# Shaping a helical minibinder against a death domain

A methionine, with its flexible, sulfur-bearing side chain, sits on a helix of the target, a death domain-containing protein. Around it lies a surface of mixed hydrophobic and polar residues.

Target sequence: MSVKPGTKVEPKRSLSAASKKPKESAVLSDGSLAILAREISLDKLNGLVLCMYLNIPNTTIVQASNDATPRGLIDATDTAKIETTQKLLLLWKQLRVGKKEKDNVKELETALREMGKAEIADIIHDKDANNVELSSEALSSA

Starting binder, 65 residues long: QTPEEEFEEIEEEIKSMRKRRMARKLLKLFKLWFNASPDEEYREEVVEYLRKIIEAMKEAEEEEQ

That methionine is target M52. All structures and binding outcomes here come from computation, not measurement. Each mutant is made from, and compared with, the best binder so far, called the reference. Mutations always belong to the binder.

## 1. L29R/Y42N/I53A

This mutant is predicted to bind more weakly than the starting design. Helices 2 and 3 give up nonpolar surface, but neither binder has a reliable placement on the target, so contacts cannot explain the loss.

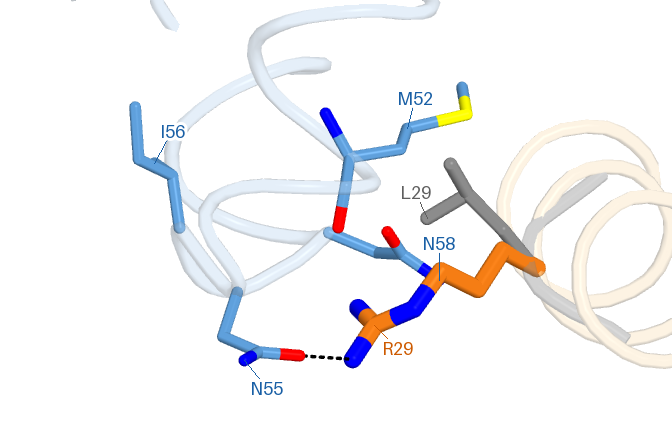
L29R near target M52, N55 and N58, with the old binder laid onto the new pose, the old side chain gray, the new one orange and target residues blue. Here and below, any dashes link polar atoms that lie close in one sampled model; the discussion ignores those that don't recur across predictions.

## 2. K19I/L29N

Weaker binding is also predicted for K19I/L29N. A loop loses a positive charge, and helix 2 trades leucine for asparagine, a poorer helix former. The binding pose remains uncertain, as does the cause.

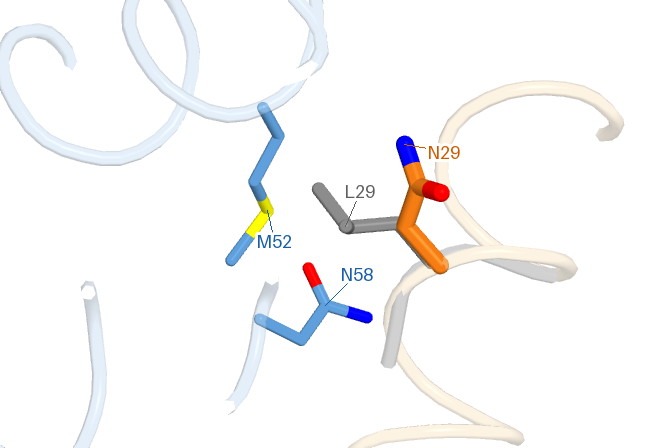
L29N beside target M52 and N58, with the old binder laid onto the new pose.

## 3. K19H

K19H leaves predicted binding about the same. Exchanging the loop lysine for a mostly neutral ring yields no dependable pose, and the starting design remains the reference.

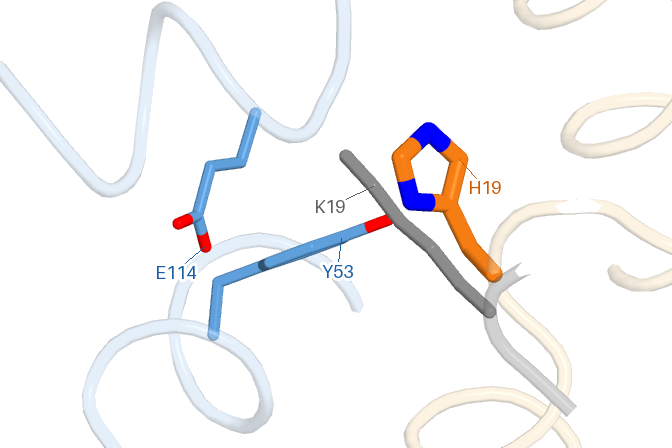
K19H with target Y53 and E114.

## 4. M22Q/W33H/E45R

With these mutations, the binder is predicted to bind more weakly. Helix 2 becomes more polar at positions 22 and 33, while a charge reverses on helix 3. There are no trustworthy contacts to interpret.

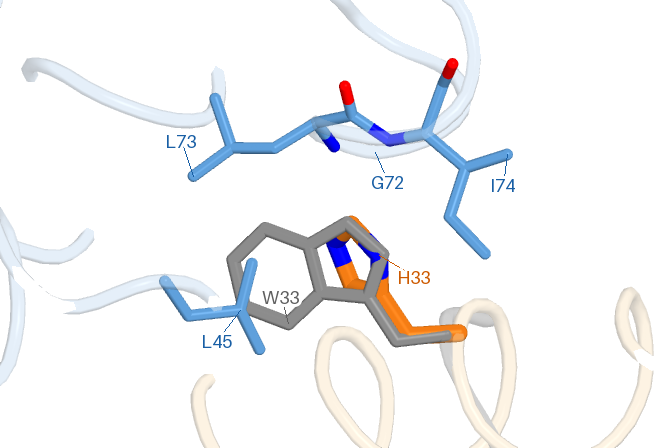
W33H near target L45, L73 and I74, with the old binder overlaid on the new pose.

## 5. L29Q/Y49M/E59W

Predicted binding weakens with L29Q/Y49M/E59W, and the pose is still unsettled. Every polar replacement of binder L29 has accompanied a loss, which may reflect a preference for leucine, although none is tested alone.

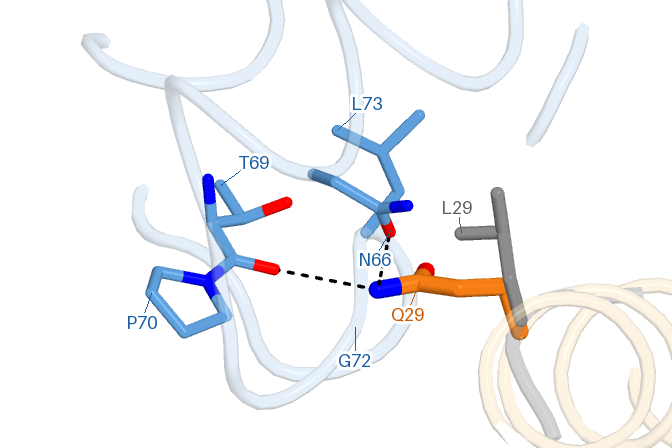
L29Q near target N66, T69 and L73, with the old binder overlaid on the new pose.

## 6. M22W/E45R

This pair is predicted to bind about as tightly as the reference and is not kept. A bulky ring on helix 2 and a reversed charge on helix 3 leave the placement unresolved.

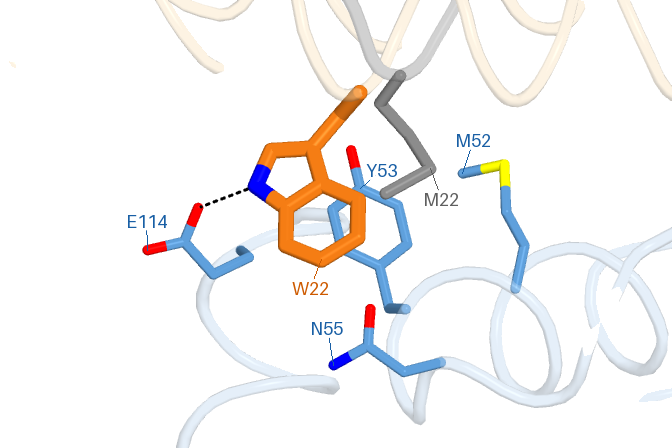
M22W with target M52, Y53, N55 and E114.

## 7. M22V/Y49A/I53L

The mutant is predicted to bind more tightly and becomes the reference. A defined pose now emerges: binder V22 rests against target Y53, binder A49 against target I74, and binder L53 against target L45 and V49.

Smaller side chains at 22 and 49 plausibly let both helices approach this hydrophobic surface, but no single mutation can be credited.

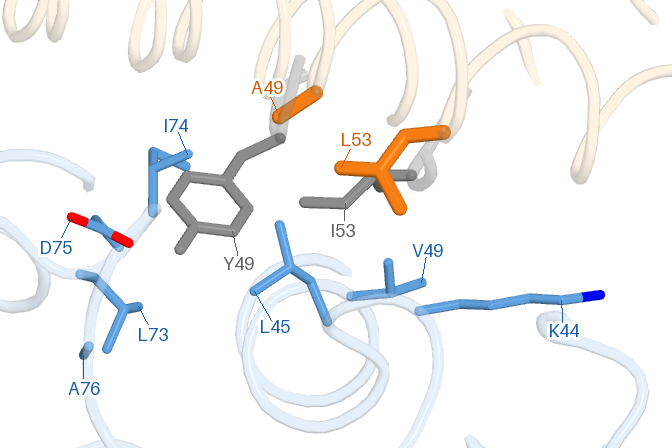
Y49A and I53L with target L45, V49 and I74.

## 8. Y42G/A49V

Y42G/A49V is predicted to bind more weakly, and the pose becomes uncertain again. In the reference, Y42 lies along the target loop at R71, G72, I74 and D75, while binder A49 meets the same I74. Glycine removes the ring and may loosen the helix, and valine may crowd the loop.

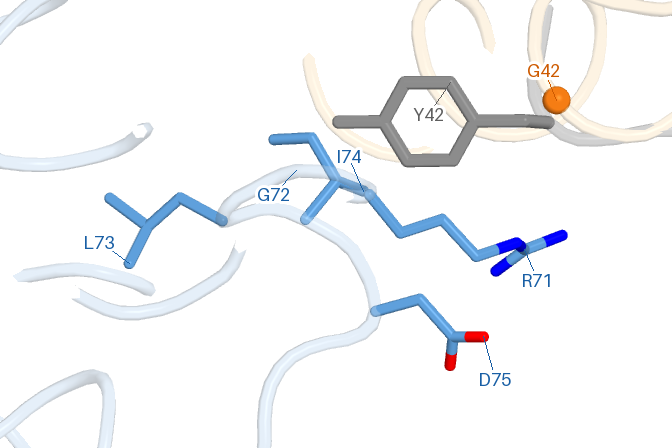
Y42G by target R71, I74 and D75, with the mutant laid onto the reference pose.

## 9. K25Q/E64Q

Much tighter binding is predicted for K25Q/E64Q, and both mutations carry forward. Binder K25 touched target M52 and hydrogen-bonded through its own backbone to target N58. Glutamine keeps these contacts, packs against N58, and adds hydrogen bonds to N58 and the target's I56 backbone. Its amide can both donate and accept, which probably suits this polar edge.

Binder Q64 grazes target R113 and E114, where glutamate had no lasting contact, and may relieve repulsion from E114. Either mutation could contribute. Binder Y42 meanwhile loses contact with target G72.

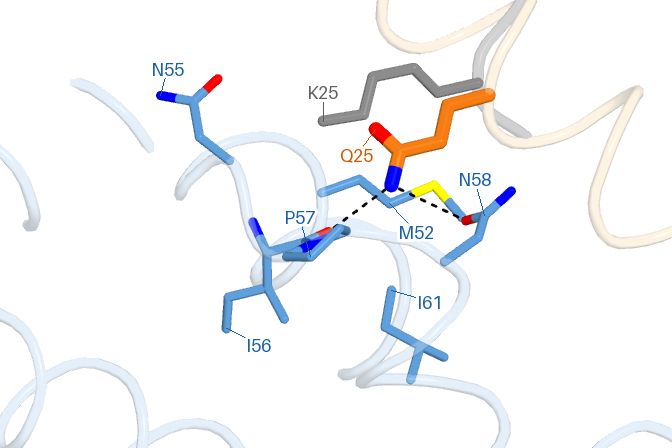
K25Q with target M52, I56 and N58.

## 10. Q25K/W33E

This combination is predicted to bind far more weakly. Lysine gives up the contacts that glutamine added. Binder W33 covered target L48, L73 and I74, whereas glutamate reaches only L73, touching it and bonding to its backbone.

Target R71 also loses its salt bridge to binder D39 and its backbone hydrogen bond to binder Y42. New contacts from binder L29 and Y42 to target L73 apparently do not compensate.

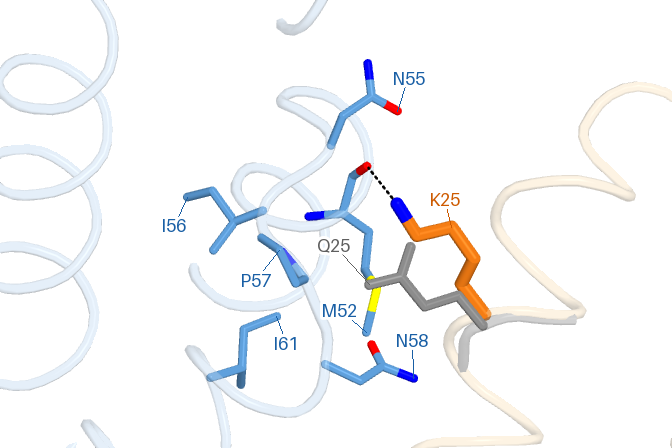
Q25K with target M52, I56 and N58.

## 11. V22Y

V22Y alone sharply weakens predicted binding. Valine nestles against target M52 and Y53, but with tyrosine no reliable pose remains. The ring is probably too large for this arrangement. Tryptophan's apparent harmlessness in mutant 6 came in a binder with no defined fit to disrupt.

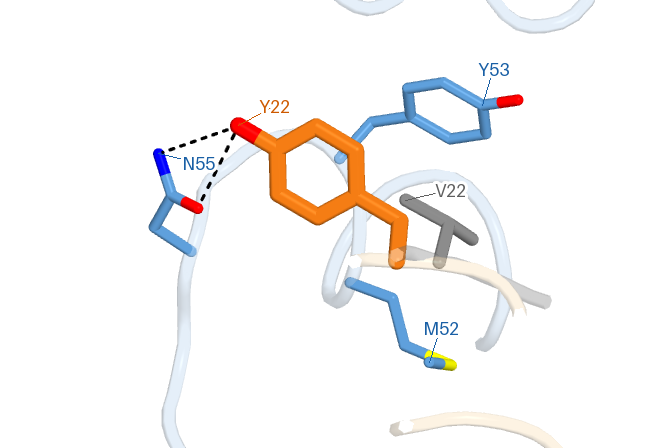
V22Y with target M52, Y53 and N55.

## 12. R21W

The R21W mutant is predicted to bind much more weakly. Arginine hydrogen-bonds to target N55 and the M52 backbone, while tryptophan only brushes N55. Binder Q25, a helical turn away, also loses its side-chain hydrogen bonds and its packing against target N58. Arginine thus seems to steady the surrounding polar network.

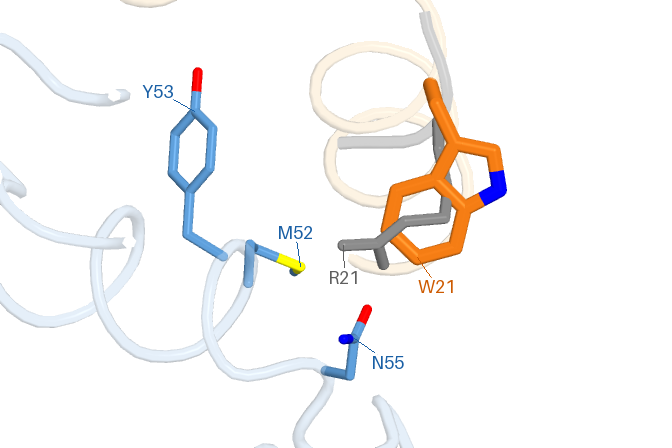
R21W with target M52, Y53 and N55.

## 13. L26M/F30H

A large drop in predicted binding follows L26M/F30H, and the binder can no longer be placed reliably. In the reference, L26 contacts target L48 and M52, and binder F30 contacts target L45, L48 and I74. Polar histidine may suit that greasy patch poorly, and flexible methionine may fit less snugly, but their effects cannot be separated.

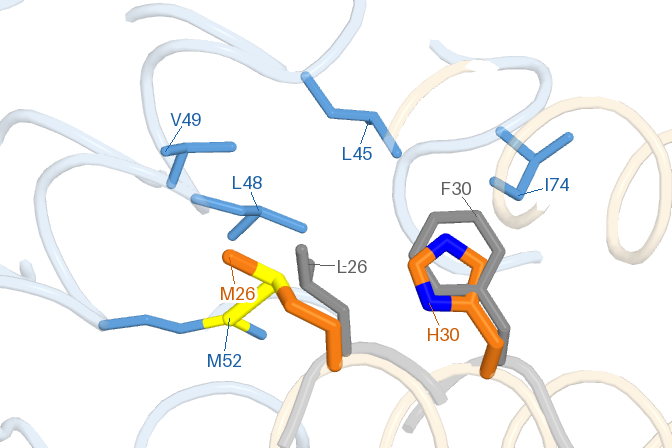
L26M and F30H with target L45, L48, M52 and I74.

## 14. Y42Q/E45L/L53D

Here too the mutant is predicted to bind far more weakly, with no settled pose. Y42Q removes the ring lying against target R71, I74 and D75. L53D puts a charge where leucine met target L45 and V49, a likely penalty. E45L removes a negative charge close to target D75, but any benefit is hidden.

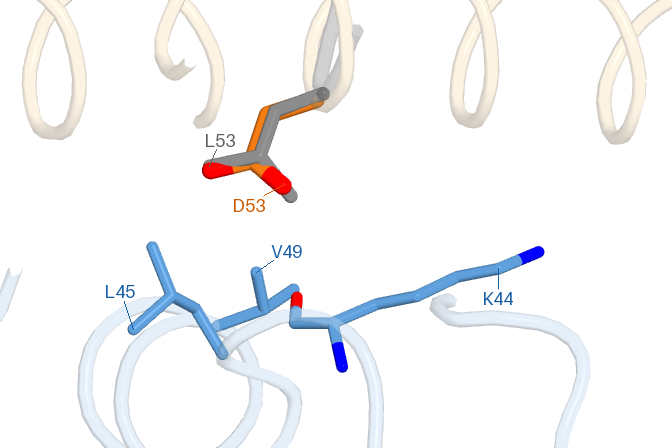
L53D by target K44, L45 and V49, with the mutant laid onto the reference pose.

## 15. A60I

A60I is predicted to bind much more tightly, giving a new reference. Alanine made no consistent contact, whereas isoleucine reaches target M115 and G116. The larger hydrophobic side chain probably extends the interface along helix 3. Elsewhere, binder W33 gains contact with target G72, and binder V46 loses contact with target I74.

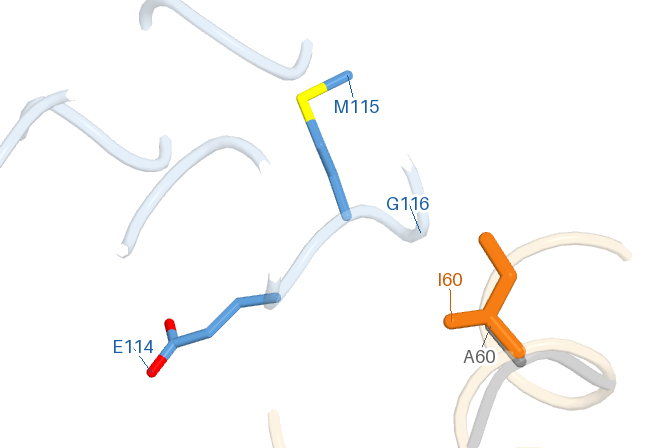
A60I with target E114, M115 and G116.

## 16. V22T

With V22T, predicted binding is far weaker. Threonine resembles valine in shape but replaces a methyl with a hydroxyl, and it only skims target M52 and Y53. Binder R21 and Q25 lose their hydrogen bonds to the target backbone, although binder K19 gains a salt bridge to target E114. In this pose, position 22 appears to need nonpolar character as well as small size.

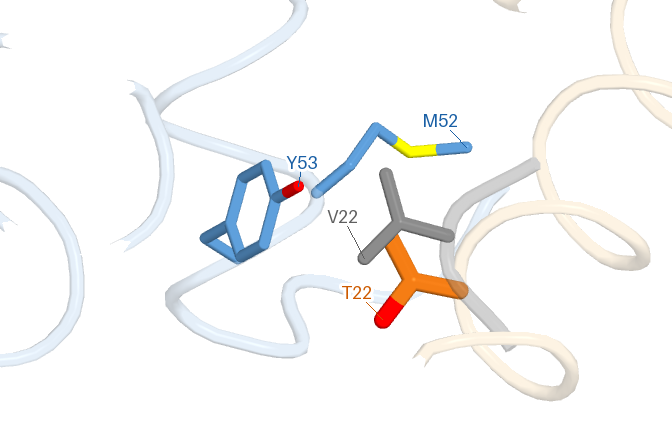
V22T with target M52 and Y53.

## What this target wants

The best design overall is mutant 15, which carries M22V/K25Q/Y49A/I53L/A60I/E64Q. It has a confidently modelled interface and is predicted to bind far more tightly than the start.

Final sequence: QTPEEEFEEIEEEIKSMRKRRVARQLLKLFKLWFNASPDEEYREEVVEALRKLIEAMKEIEEEQQ

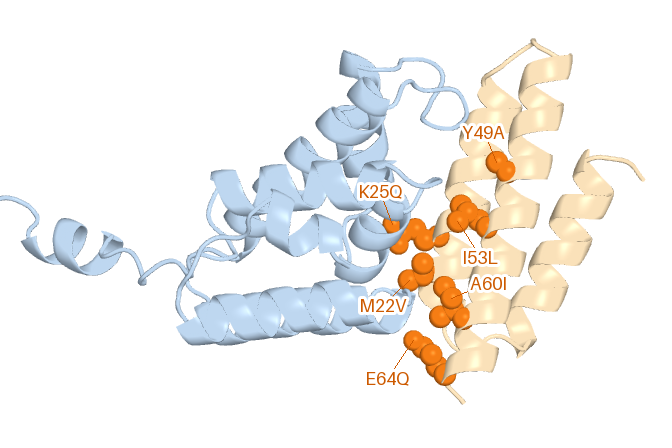
The final complex, with the target pale blue, the binder pale orange and side chains that differ from the start as orange spheres.

The predictions favor a hydrophobic face on binder helix 2: compact V22 against target M52 and Y53, with binder L26, L29, F30 and W33 covering the patch around target L48. Beside it, they favor hydrogen-bonding side chains, binder R21 and Q25, which engage target N55, N58 and the nearby backbone.

On helix 3, the favored design places aromatic Y42 and small A49 against the target's I74 loop, and binder L53 against target L45, though these positions are tested only in combinations. Binder D39, in the preceding loop, pairs with target R71. Isoleucine at binder position 60, reaching target M115, gives the only gain traced to a single mutation.

The predictions disfavor tyrosine or threonine at binder position 22 and tryptophan at 21. With less certainty about individual causes, they also disfavor removing the ring at 42 and placing polar or charged side chains at 29, 30, 33 or 53.